Student: The target is the peptidase M12A domain of Xenopus laevis embryonic protein UVS.2: SAINDARFLWPKSADGIVPVPYNLSYSYNADQLALFKKAIQEFEALTCVRFVPWTTEVNFLNIMSNGGCGSLIGKNGGAQRLELDANGCMNMGIIQHELNHALGFYHEQNRSDRDDYVIIHTENIIPDFLKMFEKYNTNNLGIEYDYASVMHYSRYHYSINGDITIEPKPDPNVPIGQRDGLSILDISKINKLYECN

The starting nanobody is: EVQLVESGGRLVRTGGSLRLSCAASGFTSGNYVVGWFRQAPGKEREVVAAIPLSKPTTWHADSVKGRFTISRDNAKNTVYLQMNSLKPEDTAVYYCAARPIYDVTDKGYAYWGQGTQVTVSS

Folding the sequences together gives this model.
């Protein structure tokens, strides 16, 4: 669900699209480039968001490969890092997960109402990462909790002992943590946040 | 590729001590947790201790707290399990295993060693 501050949203252009400039600071191989292009093409096909090659824009995503997968939330001003490590992050859902962060979306289990939908097993979480499971005052856009969101952690995320850190309720077997790509509700949230038509 | 090789398992008497070693290679970052597991005959494999490679925090199962200590030596790329006050019920094959801190699979631990036998005699 979304950041609750419009200053962190990418501006909409006069023709109704939301251009988000990006630069690839790393020389990804041909297969990785094709995958990245496919990932951004889905945003273009299904939303008004357009990831475009950076030229002179002040605000842009600087996409790098430094050993992790990660992004800031929303537009932060200037060049902002988006990490897609070539050896671990070049997967359709992972790429889209990080791009969705850049559009202003938090993880699904950080929703203000998440305790109605999941149990967090703090005893199983690496203590240094407990803050990653905090609730935020999110803009939920009037859209229901999405266990299938590409933004949802898996049940073992940040586990120190290999036991479950996130348990869906009432049915603990509901699938979570998919990285196949944007869910139907992920797309709906983007379109609602950016007022796409 | 991540590779894990256990050593140090042997026969020890009740009340004795033993240190297991896990030689780890192929990690390109500290974004892993290394754990020691054990499997006694006819039992399910269980985690006994774990340590993130980039953090000082350790975890121990209740059944071994106060007796077992996990540690690491980053210079030697080795994770240790110091086992004190050993009991016959600690008899098992001990496995070293690793998982990414962030979740890339829904399986918990992804990389496994071949195991080392620990036998605690009365």
């Amino acid at each position: 669900s979304a950041i609750n501050d419009a200053r962190f949203l990418w501006p909409k252009s006069a023709d109704g699209i939301v251009p988000v400039p990006y630069n690839l600071s790393y020389s990804y191989n041909a297969d990785q480039l094709a995958l990245f292009k496919k990932a951004i093409q889905e945003f273009e096909a299904l939303t008004c968001v357009r990831f475009v090659p950076w030229t002179t824009e002040v605000n842009f995503l600087n996409i790098m490969s430094n050993g992790g997968c990660g992004s800031l939330i929303g537009k932060n001003g200037g060049a902002q890092r988006l990490e897609l490590d070539a050896n671990g992050c070049m997967n359709m859902g992972i790429i889209q997960h990080e791009l969705n962060h850049a559009l202003g979306f938090y993880h699904e289990q950080n929703r203000s109402d998440r305790d109605d939908y999941v149990i967090i097993h703090t005893e199983n979480i690496i203590p240094d990462f407990l803050k990653m499971f905090e609730k935020y005052n999110t803009n939920n856009l009037g859209i229901e909790y999405d266990y299938a969101s590409v933004m949802h952690y898996s049940r073992y995320h940040y586990s120190i002992n290999g036991d479950i850190t996130i348990e869906p309720k009432p049915d603990p077997n509901v699938p979570i943590g998919q990285r196949d790509g944007l869910s139907i509700l992920d797309i709906s949230k983007i379109n609602k946040l950016y007022e796409c038509n | 590729e991540v590779q894990l090789v256990e050593s140090g398992g042997r026969l020890v008497r009740t009340g004795g001590s033993l240190r297991l070693s896990c030689a780890a290679s192929g990690f390109t970052s500290g974004n892993y947790v290394v754990g020691w597991f054990r499997q006694a005959p006819g039992k399910e494999r269980e985690v006994v201790a774990a340590i993130p490679l980039s953090k000082p925090t350790t975890w121990h199962a209740d059944s071994v707290k106060g007796r077992f200590t996990i540690s690491r030596d980053n210079a030697k790329n080795t994770v240790y399990l110091q086992m004190n006050s050993l009991k016959p019920e600690d008899t098992a094959v001990y496995y070293c295993a690793a998982r990414p801190i962030y979740d890339v699979t829904d399986k918990g631990y992804a990389y496994w060693g071949q195991g080392t036998q620990v036998t605690v005699s009365s």

Where do they meet?

Tutor: Mainly at two target loops, I126 to F129 and S154 to G162, which face the binder's CDR2 and CDR3. Numbering is sequential along each chain. Every structure and binding outcome here comes from computation, not measurement.

Student: What does I101V in CDR3 do?

Tutor: Predicted binding is about the same. Valine keeps isoleucine's packing against target I126, F129 and Y158 and its backbone hydrogen bond with Y158, so the extra carbon seems dispensable. The starting sequence remains the working design.

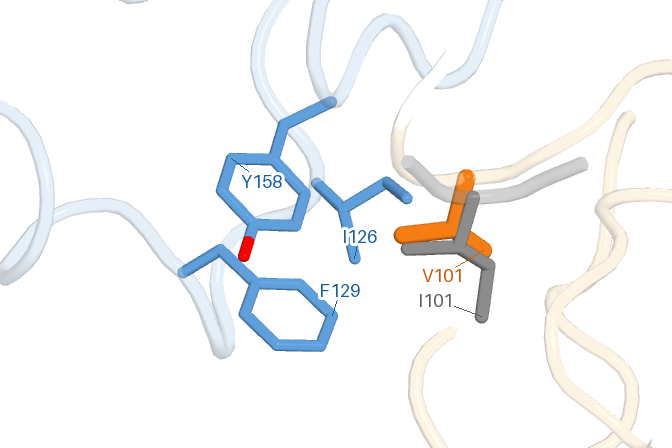
I101V beside target I126, F129 and Y158, with the old side chain gray, the new orange and target residues blue. Here and below, any dashes link polar atoms that lie close in one sampled model; the text goes by what most predictions agree on, which may be fewer bonds.

Student: And D106N with Y109F, both in CDR3?

Tutor: The modelled interface improves, and both enter the working design. Binder 106 trades a salt bridge with target R155 for glancing contacts. Binder 109 loses its hydrogen bond to the target's I160 backbone and rests against N161 as well as G162. Burying those polar groups may have cost more than their bonds repaid, but neither mutation is tested alone.

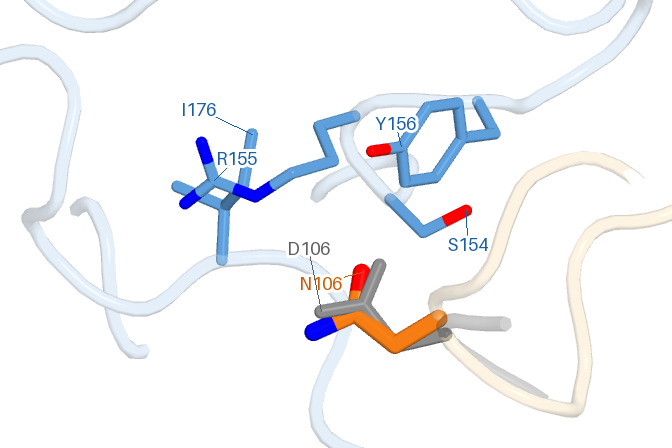
D106N near target S154, R155, Y156 and I176.

Student: What about I101V, V104Y, K107V and F109Y?

Tutor: The predicted effect is neutral, so none is kept. Binder 104, previously without a lasting contact, reaches target C69, I94, H157 and R179, and Y109 regains its hydrogen bond. Binder 101 and 107 keep their contacts. A wider footprint brings no net gain here.

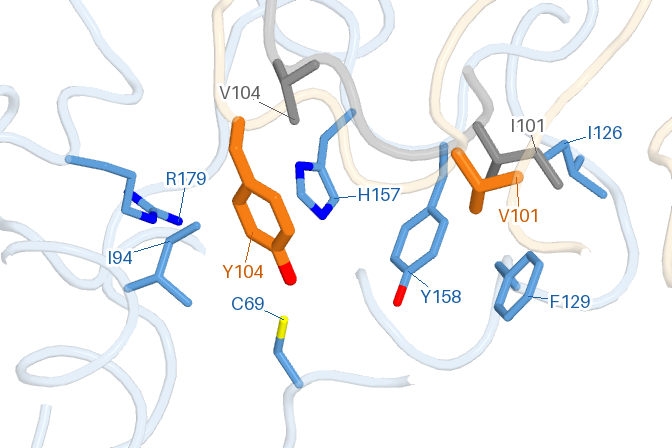
I101V and V104Y with target I94, I126, F129, H157, Y158 and R179.

Student: How do Y102S and K107W fare?

Tutor: Predicted binding is far weaker, and both are dropped. Binder Y102 lay against target H157 and Y158, while K107 grazed Y156. The variant cannot be placed reliably, so blaming either the lost ring or the added bulk is guesswork.

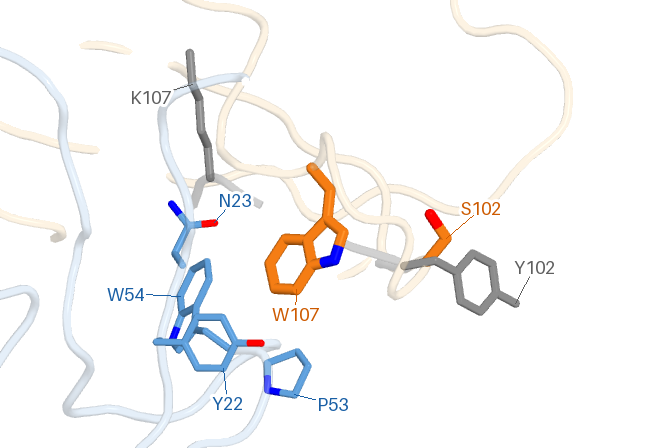
K107W and Y102S, the old binder overlaid on the new pose, with target Y22, N23, P53 and W54.

Student: Suppose P52V and S54G in CDR2 accompany G108P and F109Y?

Tutor: The modelled interface holds level, and the working design stays. Binder V52 keeps proline's contacts with target I126 and I160, while position 54 remains unengaged. Binder P108 settles against target Y156 and G162, and Y109 bonds to I160, but binder R99 loses its packing on target S159. Gains and losses may cancel.

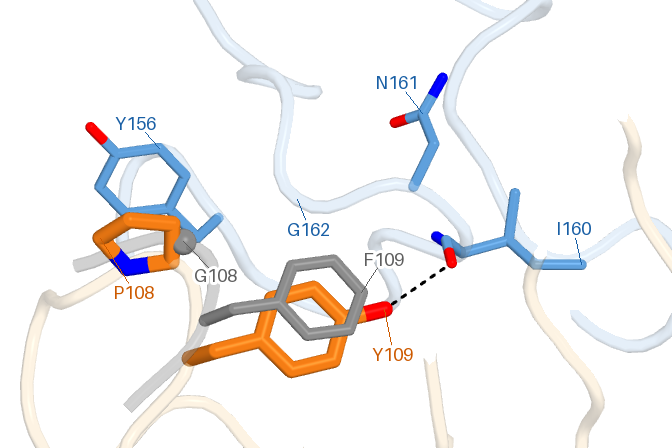
F109Y and G108P near target Y156, I160, N161 and G162.

Student: What happens with T58I and F109H?

Tutor: The pair is computed to be neutral and is left behind. Binder 58 only brushes target I160 either way. Histidine gives up phenylalanine's contacts with target N161 and G162, and binder R99 loses its hydrogen bonds. New contacts, including binder D103 with target H157, may compensate.

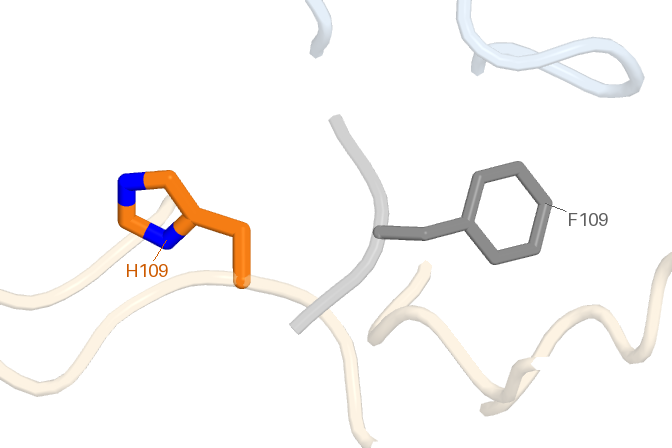
F109H, with the old binder overlaid on the new pose.

Student: And K107V with F109Y?

Tutor: This variant is predicted to destabilize the complex and is discarded. Binder 107 still skims target Y156. Tyrosine bonds to the target's I160 backbone but loses N161, and binder R99 no longer rests on target S159. The hydroxyl may fit this loop poorly, though K107V could contribute.

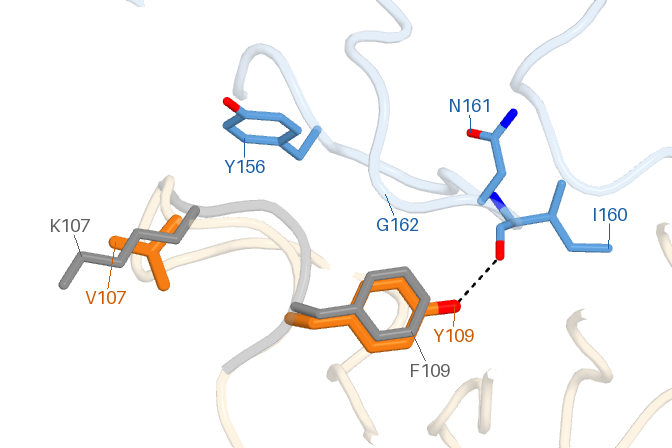
F109Y and K107V beside target Y156, I160, N161 and G162.

Student: What does I101L give?

Tutor: Essentially unchanged predicted binding, so isoleucine stays. Leucine covers the same target residues, I126, F129 and Y158, and retains the backbone bond. This greasy patch appears to accept several aliphatic shapes.

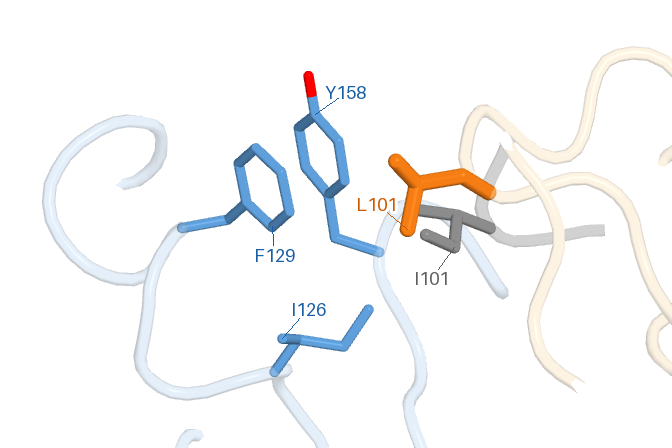
I101L against target I126, F129 and Y158.

Student: And P52V alone?

Tutor: The predicted effect is positive, and V52 joins the working design. Proline touched target I126 and I160, whereas valine here touches only I126, so the contacts don't explain the gain. Its companions in the earlier combination apparently masked the benefit.

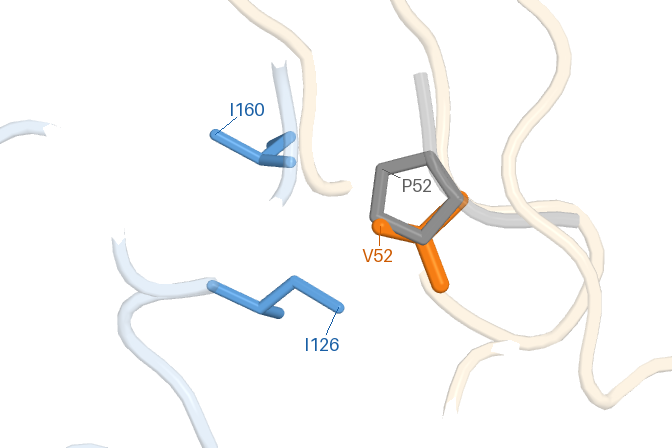
P52V with target I126 and I160.

Student: On that background, what about I101V with F109Y?

Tutor: The modelled interface deteriorates, so neither is adopted. Binder 101 keeps its contacts, and Y109 adds packing and a hydrogen bond at target I160. However, binder V33, K55 and T57 lose packing on target I160, F129 and P127, respectively. Since I101V alone was neutral earlier, tyrosine is the likelier cause.

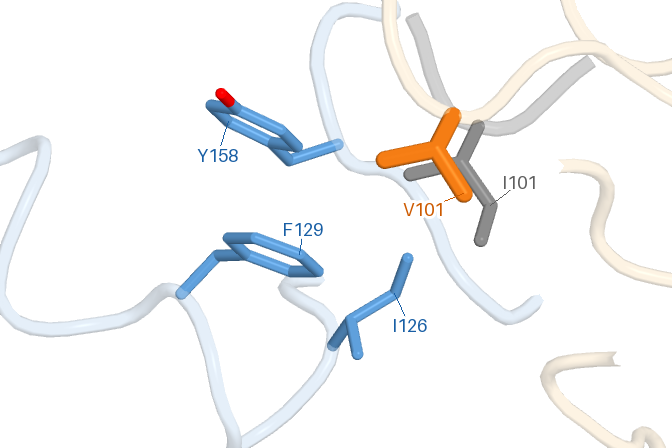
I101V among target I126, F129 and Y158.

Student: How about N31D in CDR1, with I101V, K107I and G108P?

Tutor: Predicted binding hardly moves, and the working design stands. Binder 31 makes no stable contact either way, and 101 and 107 keep their partners. P108 again fits more closely than glycine against target Y156 and G162, without evident benefit.

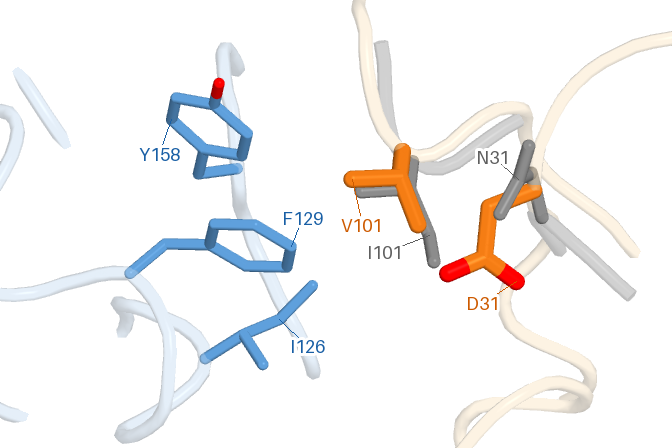
I101V and N31D, with target I126, F129 and Y158.

Student: What follows from K55V and N106G?

Tutor: They are computed to be slightly unfavorable and are not retained. In CDR2, valine holds target D128 but misses F129, which lysine reached. Glycine loses asparagine's faint contacts with target R155 and I176. Either shortening could account for the small decline.

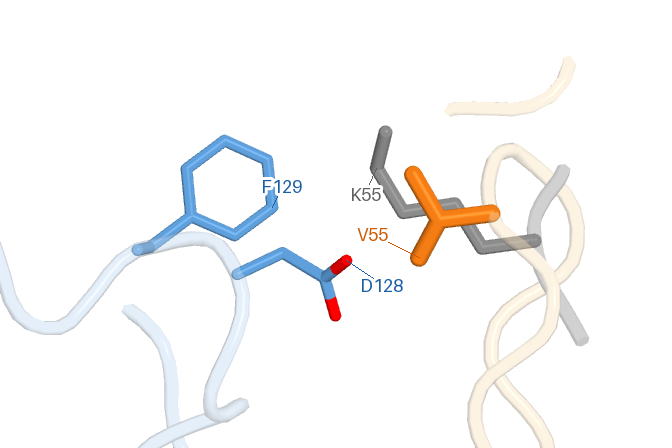
K55V beside target D128 and F129.

Student: And K55L, Y102E, V104I and T105S together?

Tutor: Predicted binding is stronger, and the working design takes all four. Binder Y102 lay against target Y158; glutamate keeps that contact, adds a hydrogen bond to it and reaches H157. Binder I104 packs against target I94 and R179, where valine only grazed I94. Binder L55 keeps target D128 but loses F129, and position 105 stays unengaged. The gain plausibly comes from 102 and 104, but no variant separates them.

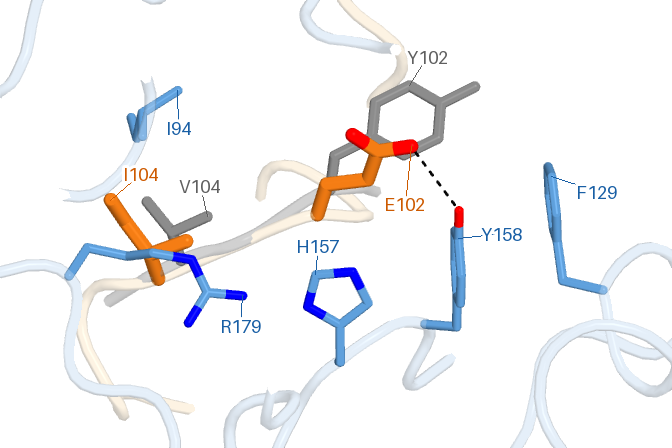
Y102E and V104I with target I94, F129, H157, Y158 and R179.

Student: What of I101V with K107I?

Tutor: The predicted effect is negligible, and neither carries forward. Binder V101 loses target F129, which binder L55 picks up, while 107 still just brushes target Y156. Binder E102 loses its hydrogen bond to target Y158, suggesting that bond is not essential.

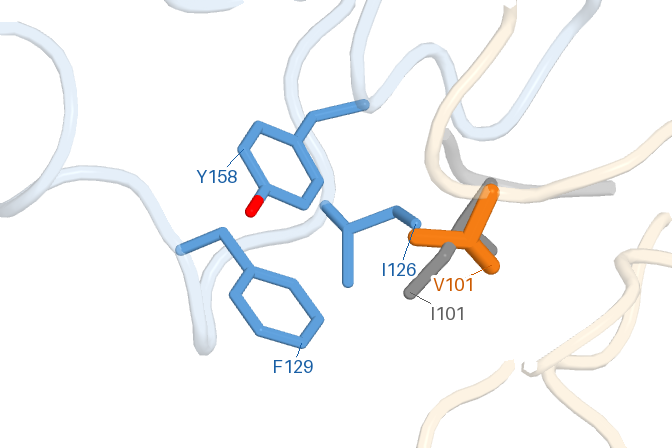
I101V near target I126, F129 and Y158.

Student: And A50T with W59L in CDR2?

Tutor: The modelled interface is no better or worse, so both are set aside. Threonine replaces alanine's packing on target I160 with a hydrogen bond to its backbone, and leucine covers target I160 and N161 as tryptophan did. Neighboring packing is lost, perhaps offset by new contacts from binder S29.

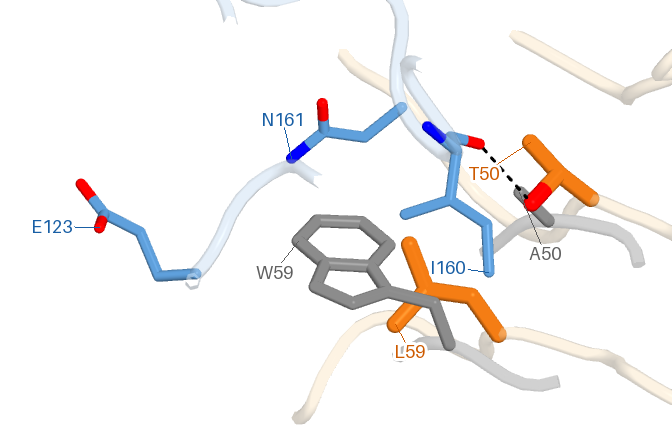
W59L and A50T with target E123, I160 and N161.

Student: Which design is best overall?

Tutor: The one carrying P52V, K55L, Y102E, V104I, T105S, D106N and Y109F. Its predicted binding is far stronger than the starting design's, and its interface is confidently modelled: EVQLVESGGRLVRTGGSLRLSCAASGFTSGNYVVGWFRQAPGKEREVVAAIVLSLPTTWHADSVKGRFTISRDNAKNTVYLQMNSLKPEDTAVYYCAARPIEDISNKGFAYWGQGTQVTVSS

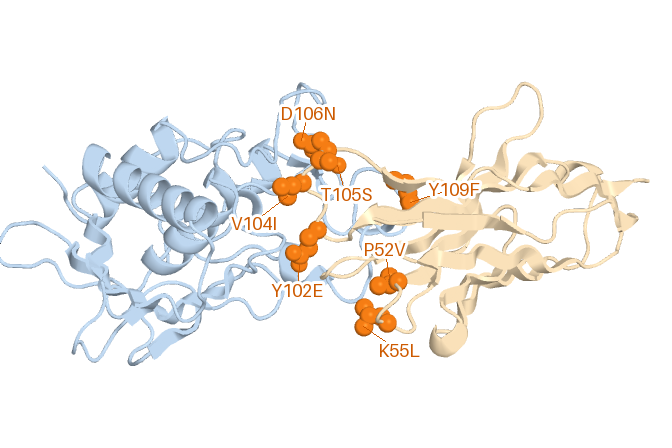
The final complex, target pale blue and binder pale orange, with mutated side chains as orange spheres.

Student: So what does this target want from a binder?

Tutor: The predictions favor nonpolar cover over its two loops, held by hydrogen bonds to the backbone. Binder V33, A50, V52 and W59 surround target I160. Binder 101 takes isoleucine, valine or leucine against target I126, F129 and Y158. Binder R99 bonds to the backbone of target Y156 and S159, and T57 to target D128, though neither is varied.

Valine at binder 52 is the only mutation favored on its own. In combination, the predictions favor E102 beside target Y158, I104 against target I94 and R179, a neutral N106, and F109 over target N161 and G162. They argue against pairing Y102S with K107W, mildly against shortening 55 and 106 together, and tentatively against restoring tyrosine at 109, despite its extra hydrogen bond.